# An antibody Fv against a DM2 domain-containing protein

The target was a DM2 domain-containing protein from Petrosaviidae, possibly a single domain of it.

Target sequence: MAECPKKVASLIDLANLPTTLREFVGQSQISRLGCFIRVWSYIKDHNLQDQNNKNLVNCDDKLKSILLGKPQVDLAELPMLIKLHFPTEPKR

Starting Fv, numbered sequentially along each chain: VH: EVQLVQSGAEVKKPGSSVKVSCKASGYTSLYYYMHWVRQAPGQGLEWIGEIFPMVGDTKYNQKFKDRATLTVDKSTSTAYMELSSLRSEDTAVYYCARPSSSLNSNALAVWGQGTLVTVSS VL: DIQMTQSPSSVSASVGDRVTITCKASQSIGDALAWYQQKPGKSPKLLIYKASTLASGVPSRFSDSGSGTDFTLTISSLQPEDFATYFCQQYYSDIRTFGGGTKVEIK

In silico complex, binder last:
Amino acid sequence: MAECPKKVASLIDLANLPTTLREFVGQSQISRLGCFIRVWSYIKDHNLQDQNNKNLVNCDDKLKSILLGKPQVDLAELPMLIKLHFPTEPKR
Amino acid sequence: EVQLVQSGAEVKKPGSSVKVSCKASGYTSLYYYMHWVRQAPGQGLEWIGEIFPMVGDTKYNQKFKDRATLTVDKSTSTAYMELSSLRSEDTAVYYCARPSSSLNSNALAVWGQGTLVTVSS
Amino acid sequence: DIQMTQSPSSVSASVGDRVTITCKASQSIGDALAWYQQKPGKSPKLLIYKASTLASGVPSRFSDSGSGTDFTLTISSLQPEDFATYFCQQYYSDIRTFGGGTKVEIK
Repeated sequence: MAECPKKVASLIDLANLPTTLREFVGQSQISRLGCFIRVWSYIKDHNLQDQNNKNLVNCDDKLKSILLGKPQVDLAELPMLIKLHFPTEPKR
Repeated sequence: EVQLVQSGAEVKKPGSSVKVSCKASGYTSLYYYMHWVRQAPGQGLEWIGEIFPMVGDTKYNQKFKDRATLTVDKSTSTAYMELSSLRSEDTAVYYCARPSSSLNSNALAVWGQGTLVTVSS
Repeated sequence: DIQMTQSPSSVSASVGDRVTITCKASQSIGDALAWYQQKPGKSPKLLIYKASTLASGVPSRFSDSGSGTDFTLTISSLQPEDFATYFCQQYYSDIRTFGGGTKVEIK
């Protein structure tokens, strides 16, 4: 992990990473890219990509629990949906 | 709209390798599959493989899996197709192509301009 | 791999003619079929996807009928700009395959 994300993770992930995301990724501290890769691996392992459009994901119950309950998401949406689980750093 | 711009024509000797580039515009291009297709002179289209750029996950046509390598430079949004152990029958125009998000389909809506690779013995 | 058999390999036709091109899959592909048009020296252009959906800007004289294994591209009234080579492609499998192509020529 890069120095900046590690520093942010050590201050924020323990306090603000929700239980559902921690349970899904199997870690309490992880970067946004790392989360994307774990979600991608889950999608691939469970064959959740839509047969007619591989950029669409047909979410099962576990994915819905971390993706705002959405039944279907685009792979390009995942970075933003994952980002919502990471706390915003307060200024000062 | 995404545009795909490929590297220029190449002339190669048998047994050598070629690496064709395909630069994609747009910040979301890394989250869409990139495909490679070739066309020998006067012949049909032949699918080589696909890559998911963000992760680097690939699938290949069995015919090419031992000689073709698909990669992406994420920092420049540039895909690469390398073909090794070139033979005269590898003389072809090589295309990159991808789906468009607006079509909601895996059909190849966007194509690069093509790169002619000539393998002369 | 899913084989795509396209026929005929060429058609000689006049402006105004109705042209039909067939594409047969070696197994069912549902509606995961695309048609491409290619003019000499140019990249392929998507005409039809999901078996019957016209891509943006494609004239209504182009249509497809069929599903499963048998598909037919129809040009209802051939125009001068329609002289080109046409390819079908299945995208049901991750391993994509194309038909052999049909060249539509001036009679």

All structures, and all gains or losses in binding, were computed rather than measured.

## The VH contact surface

The first variant combined VH p.Tyr31Phe, p.Tyr33Arg and p.Val55Leu. VH Tyr31 had rested against target Phe36, Ala76 and Pro79, with a backbone hydrogen bond to Asn55. VH Tyr33 had hydrogen-bonded to target Gln49 and touched Lys54, while VH Val55 had met target Trp40. Predicted binding was reduced. The complex could not be modelled reliably, and no single swap could be blamed.

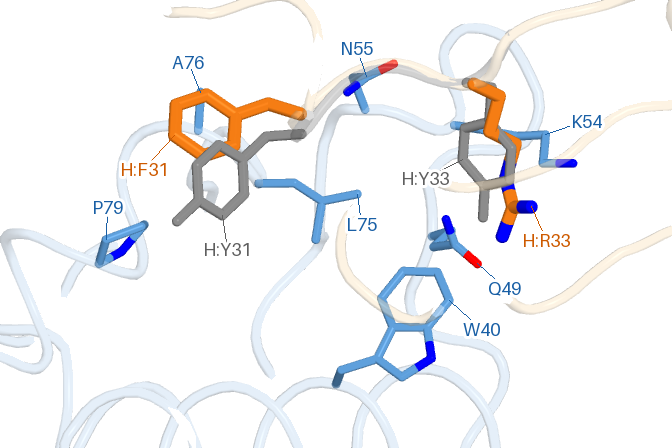
VH p.Tyr31Phe and p.Tyr33Arg overlaid on the parent pose near target Gln49, Lys54 and Ala76, with old side chains gray, new ones orange and target residues blue. Each close-up shows one of several predicted models, with close polar atoms joined by dashes; the text counts only contacts that most of the models share.

VH p.Tyr33Ile, made alone, replaced the ring that reached target Gln49 and Lys54. It came out behind the starting design in the prediction. Its placement was uncertain, but isoleucine may have been a poor substitute for a long, flat aromatic side chain.

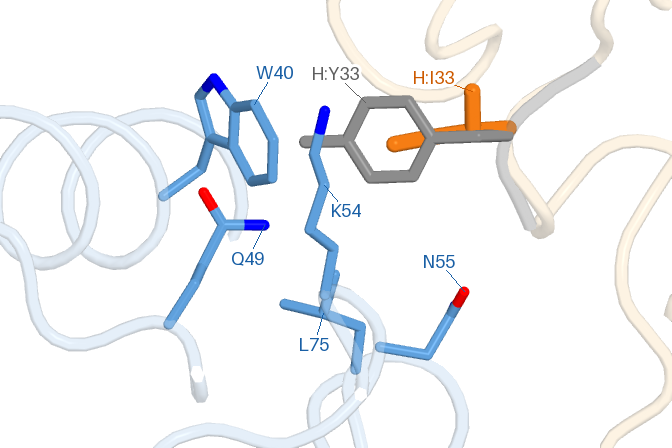
VH p.Tyr33Ile overlaid on the parent pose near target Trp40, Gln49 and Lys54.

VH p.Asp57Trp exchanged a small acid lying against target Trp40 for a large aromatic residue. The modelled interaction got weaker, and no dependable structure emerged. There may have been too little room for a second indole.

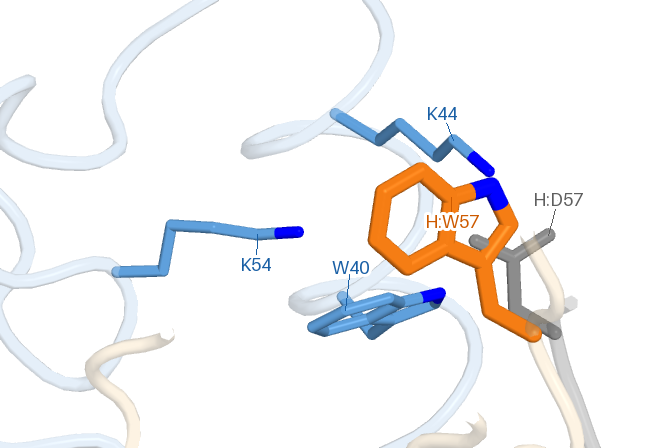
VH p.Asp57Trp overlaid on the parent pose near target Trp40, Lys44 and Lys54.

VH p.Asn104Ser shortened a CDR-H3 side chain that had hydrogen-bonded to target Asn53. This variant was inferior by the score. Serine might have fallen short of that partner, although the geometry was too uncertain to tell.

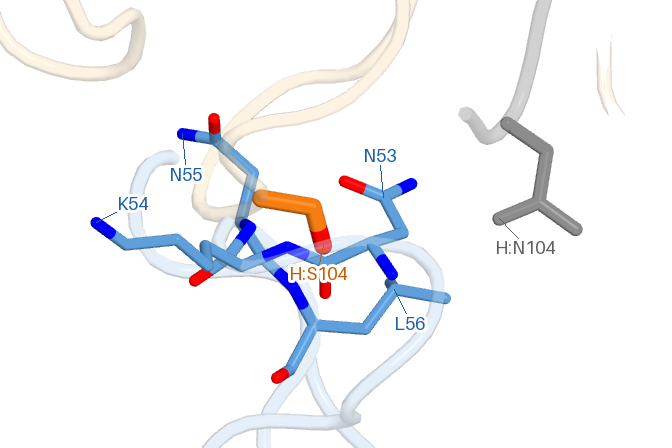
VH p.Asn104Ser overlaid on the parent pose near target Asn53, Lys54 and Asn55.

VH p.Tyr31Ile put a branched side chain where tyrosine had covered target Phe36, Ala76 and Pro79. The swap was expected to hurt, so the starting design remained the parent sequence. The new contacts could not be established; a broad ring plausibly suited this nonpolar patch better.

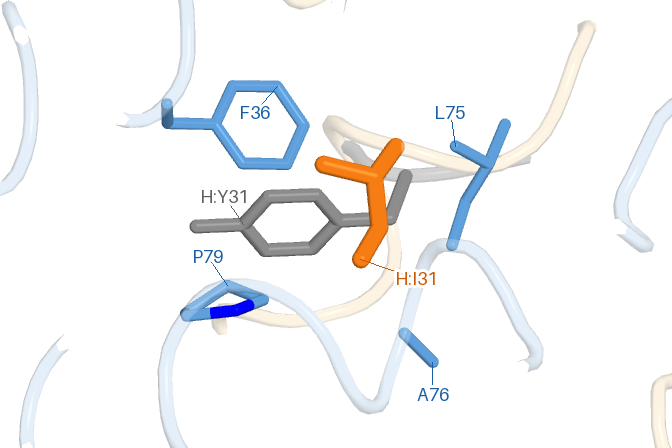
VH p.Tyr31Ile with target Phe36, Leu75, Ala76 and Pro79.

## Around the target's asparagine-rich loop

VH p.Pro99Ile altered a CDR-H3 residue that had no persistent contact with the target. Predicted binding was greatly improved, and the swap entered the parent sequence. VH Ile99 now lay against target Asn55. The added packing probably contributed, and removing proline's backbone constraint may also have let the loop settle more favorably.

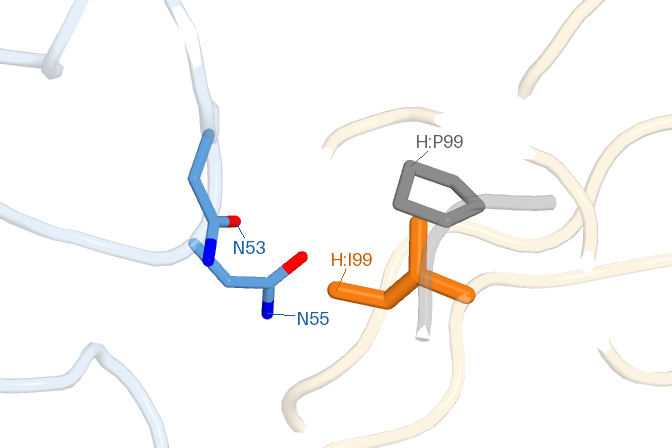
VH p.Pro99Ile with target Asn53 and Asn55.

On that background, VH p.Tyr32Arg replaced a CDR-H1 ring that touched target Asn55 and Ala76. The modelled interaction got stronger, and this swap was kept too. Arginine still met target Asn55 and formed a salt bridge with Asp74, the likeliest source of the gain. Nearby, VH Thr28 reached target Ala76 and VH Leu103 gained a backbone hydrogen bond to target Asn53, while VH Tyr31 lost its backbone bond to target Asn55.

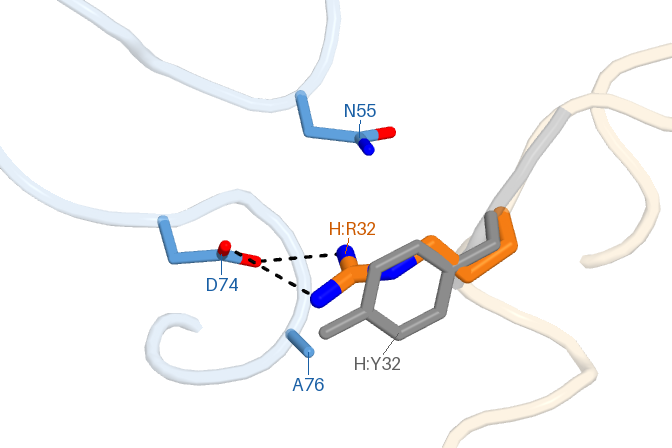
VH p.Tyr32Arg with target Asn55, Asp74 and Ala76.

Next came VH p.Asn106Arg. The asparagine had hydrogen-bonded to the backbone of target Gln51 and Lys54, paired main chain to main chain with Asn52, and nestled against Asn53 and Lys54. The variant fell far behind in the prediction. Arginine preserved much of this network but lost the bond to target Lys54 and brought a positive charge close to it; VH Lys59 also ended up near that lysine. Repulsion probably compounded the lost bond.

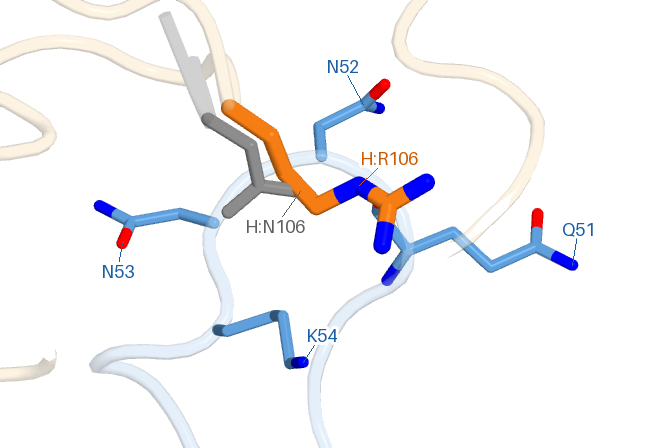
VH p.Asn106Arg with target Gln51, Asn52, Asn53 and Lys54.

## The helical face at target Phe36 and Trp40

VH p.Tyr33Phe and p.Asn104Asp were combined with VL p.Tyr91Thr. In the parent sequence, VH Tyr33 now contacted target Trp40 and Lys54 and hydrogen-bonded to Lys44 and Gln49. VH Asn104 only grazed target Asp50, Asn52 and Asn53, and VL Tyr91 had no regular partner. Predicted binding was essentially unchanged, and the swaps were not kept.

Phenylalanine lost the hydrogen bonds but retained the packing and added target Leu75. VH Asp104 sat near the like charge of target Asp50, while VH Asp57 traded its packing against target Trp40 for a hydrogen bond to it and a salt bridge with Lys44. Gains and losses may have cancelled.

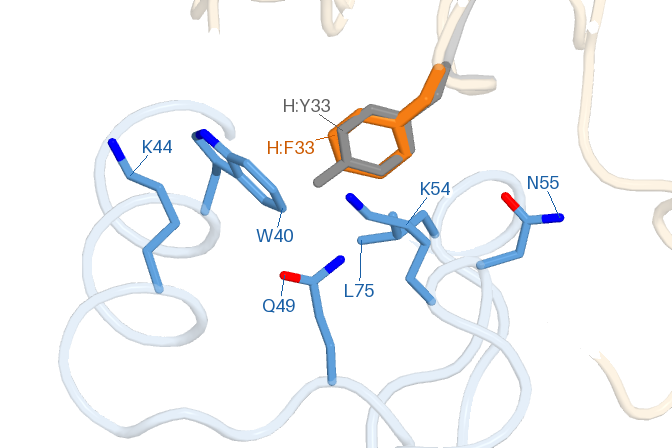
VH p.Tyr33Phe with target Trp40, Lys44, Gln49, Lys54 and Leu75.

Another variant carried VH p.Phe52Leu, p.Ser102Asp and p.Asn104Asp. VH Phe52 had spanned target Phe36, Trp40 and Leu75, whereas VH Ser102 had no lasting contact and VH Asn104 only marginal ones. It was far inferior by the score. Leucine reached only target Trp40, and the new aspartates made little or no contact. Hydrogen bonds from VH Ser105 and Asn106 to the backbone of target Asn52 and Gln51 disappeared, although VH Asp57 gained a salt bridge with target Lys44. Thinner hydrophobic packing and a disturbed CDR-H3 were both plausible causes.

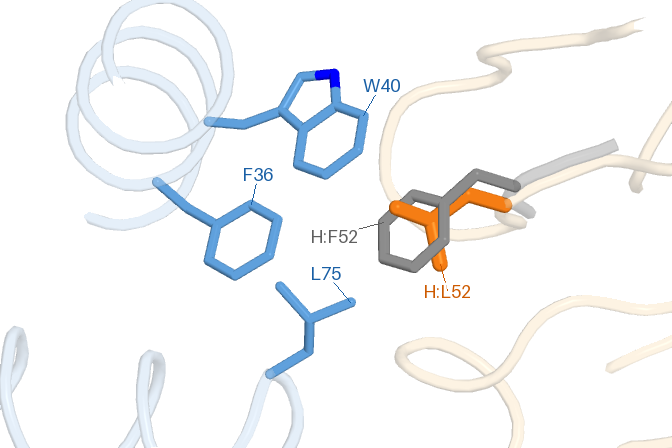
VH p.Phe52Leu with target Phe36, Trp40 and Leu75.

VH p.Val55Tyr, p.Asp57Val and p.Ser105Leu arrived together. The valine had touched target Phe36 and Trp40, the aspartate had touched Trp40, and the serine had shared a main-chain hydrogen bond with Asn52. The modelled interaction became much weaker. With no trustworthy arrangement to inspect, crowding by the larger tyrosine or leucine remained a conjecture.

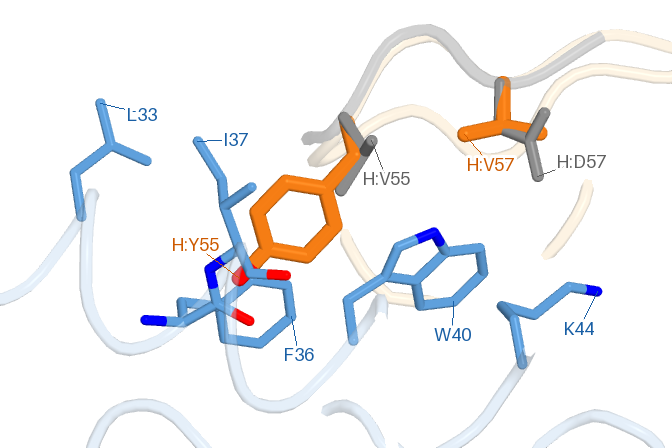
VH p.Val55Tyr and p.Asp57Val overlaid on the parent pose near target Phe36, Trp40 and Lys44.

VH p.Val55Ile and p.Asp57Arg changed the same neighbors of target Trp40, alongside VH p.Ser101Asn, at a residue that had skimmed target Asn53 and Asn55. Predicted binding was sharply reduced. Isoleucine kept valine's partners, but arginine scarcely reached target Trp40, and the new asparagine brushed only target Asn55. A positive charge in the vicinity of target Lys44 may have been unfavorable, though that swap was not isolated.

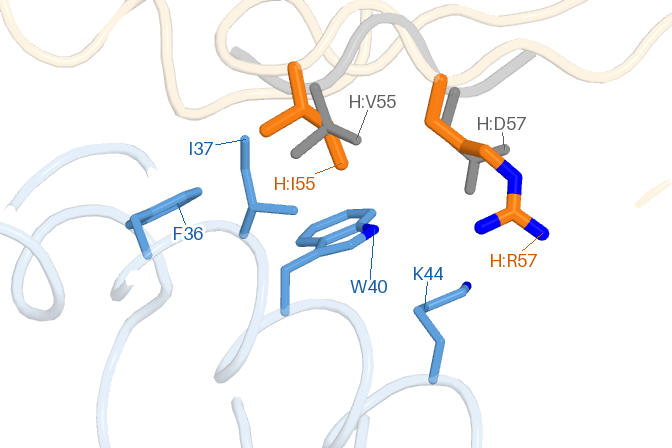
VH p.Val55Ile and p.Asp57Arg with target Phe36, Trp40 and Lys44.

## The VL edge

VL p.Lys50Arg exchanged one basic residue for another at a glancing contact with target Asn52. The variant came out about level in the prediction and was set aside. Arginine made the same faint contact, consistent with a peripheral position.

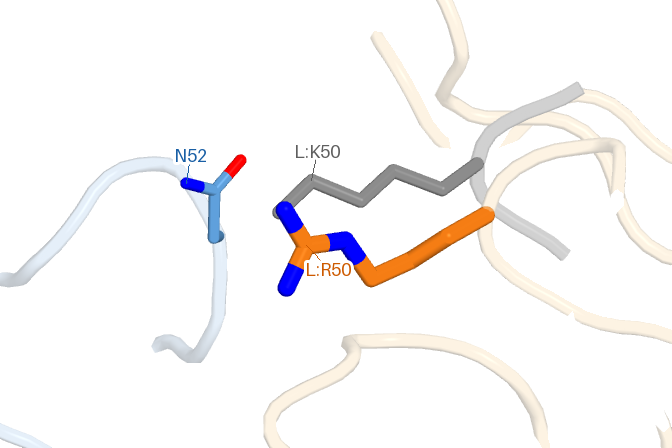
VL p.Lys50Arg with target Asn52.

VL p.Lys50Arg then reappeared with VH p.Met34Val and VL p.Tyr91Ile, both at positions without sustained target contact. The combination was superior by the score, and all three swaps joined the parent sequence. The contacts were unchanged and did not explain the gain. Since the arginine alone had been neutral, the other swaps or the combination may have acted indirectly, perhaps through the packing that supports the loops.

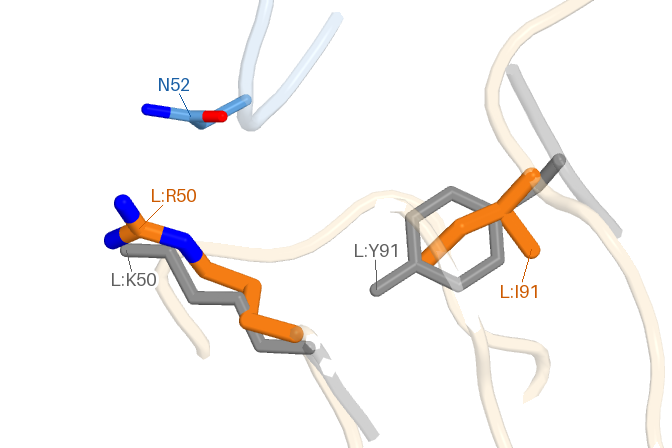
VL p.Lys50Arg and p.Tyr91Ile with target Asn52.

## CDR-H1 beside target Asp74 and Ala76

VH p.Thr28Ser and p.Ser102Leu were tried with VL p.Gly30Ser. Of the old residues, only the threonine had a consistent partner, target Ala76. The modelled interaction stayed about as strong, and the parent sequence was retained. VH Ser28 made only slight contact with that alanine, and neither of the other new residues engaged the target.

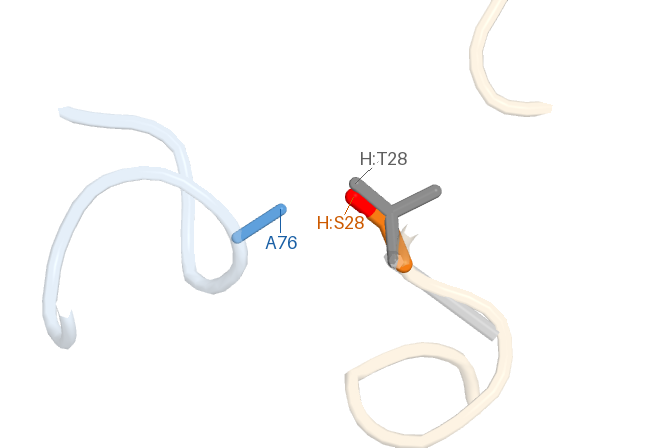
VH p.Thr28Ser, from the combined variant, with target Ala76.

VH p.Thr28Ser by itself removed a methyl group from the residue resting on target Ala76. Predicted binding was again about unchanged, and the swap was dropped. The contact loosened as before, suggesting that it contributed little.

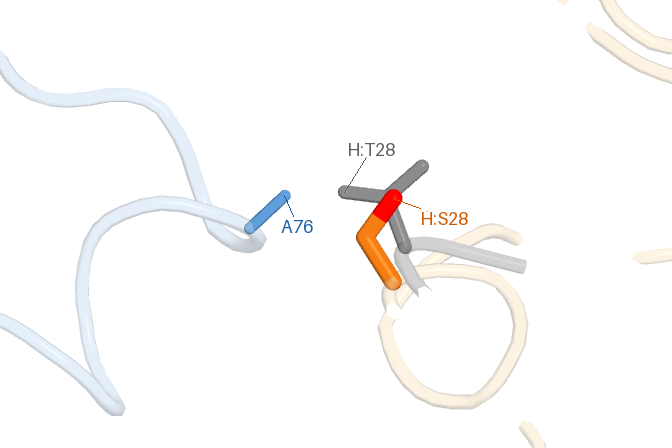
VH p.Thr28Ser with target Ala76.

VH p.Arg32Tyr restored the original residue where arginine had touched target Asn55 and paired with Asp74. The reversion came out behind in the prediction, so arginine stayed. Tyrosine contacted target Asn55 and Ala76, VH Tyr31 recovered its backbone bond to target Asn55, and VH Ile99 shifted from target Lys54 to Asn55. These contacts apparently did not make up for the missing salt bridge.

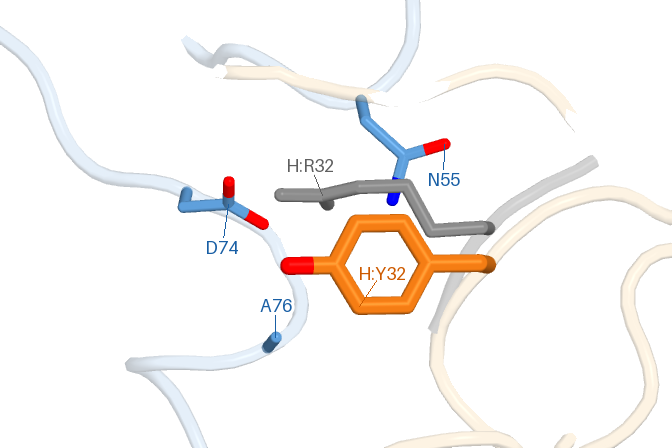
VH p.Arg32Tyr with target Asn55, Asp74 and Ala76.

## The interface as a whole

The best design carried VH p.Tyr32Arg, p.Met34Val and p.Pro99Ile with VL p.Lys50Arg and p.Tyr91Ile. It came out far ahead of the start in the prediction, and its interface was modelled with moderate confidence.

Final Fv: VH: EVQLVQSGAEVKKPGSSVKVSCKASGYTSLYRYVHWVRQAPGQGLEWIGEIFPMVGDTKYNQKFKDRATLTVDKSTSTAYMELSSLRSEDTAVYYCARISSSLNSNALAVWGQGTLVTVSS VL: DIQMTQSPSSVSASVGDRVTITCKASQSIGDALAWYQQKPGKSPKLLIYRASTLASGVPSRFSDSGSGTDFTLTISSLQPEDFATYFCQQIYSDIRTFGGGTKVEIK

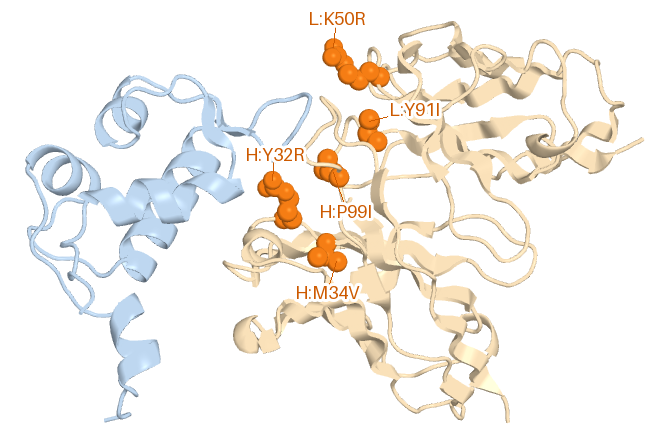
The whole final complex, with the target pale blue, the binder pale orange and side chains that differ from the start as orange spheres.

The predictions favored aromatic residues at VH 31 and 52 over the target's nonpolar face of Phe36, Trp40, Leu75, Ala76 and Pro79, supported by VH Met54, Val55 and Asp57. A ring also appeared preferable at VH 33, where the hydroxyl may have been dispensable. The clearest predicted gains came from isoleucine in place of proline at VH 99 and from arginine at VH 32, opposite target Asp74.

Along the target loop from Gln51 to Asn55, the models favored backbone hydrogen bonds from VH Leu103 and Ser105 and a neutral amide at VH 106, with the acids VH Glu50 and VL Asp94, neither of which was varied, pairing with target Lys54. They argued against adding positive charge near that lysine, replacing the VH 31, 33 or 52 rings with aliphatic side chains, shortening VH Asn104 to serine, or placing a bulky residue at VH 57, although the evidence at VH 52 came only from combined swaps.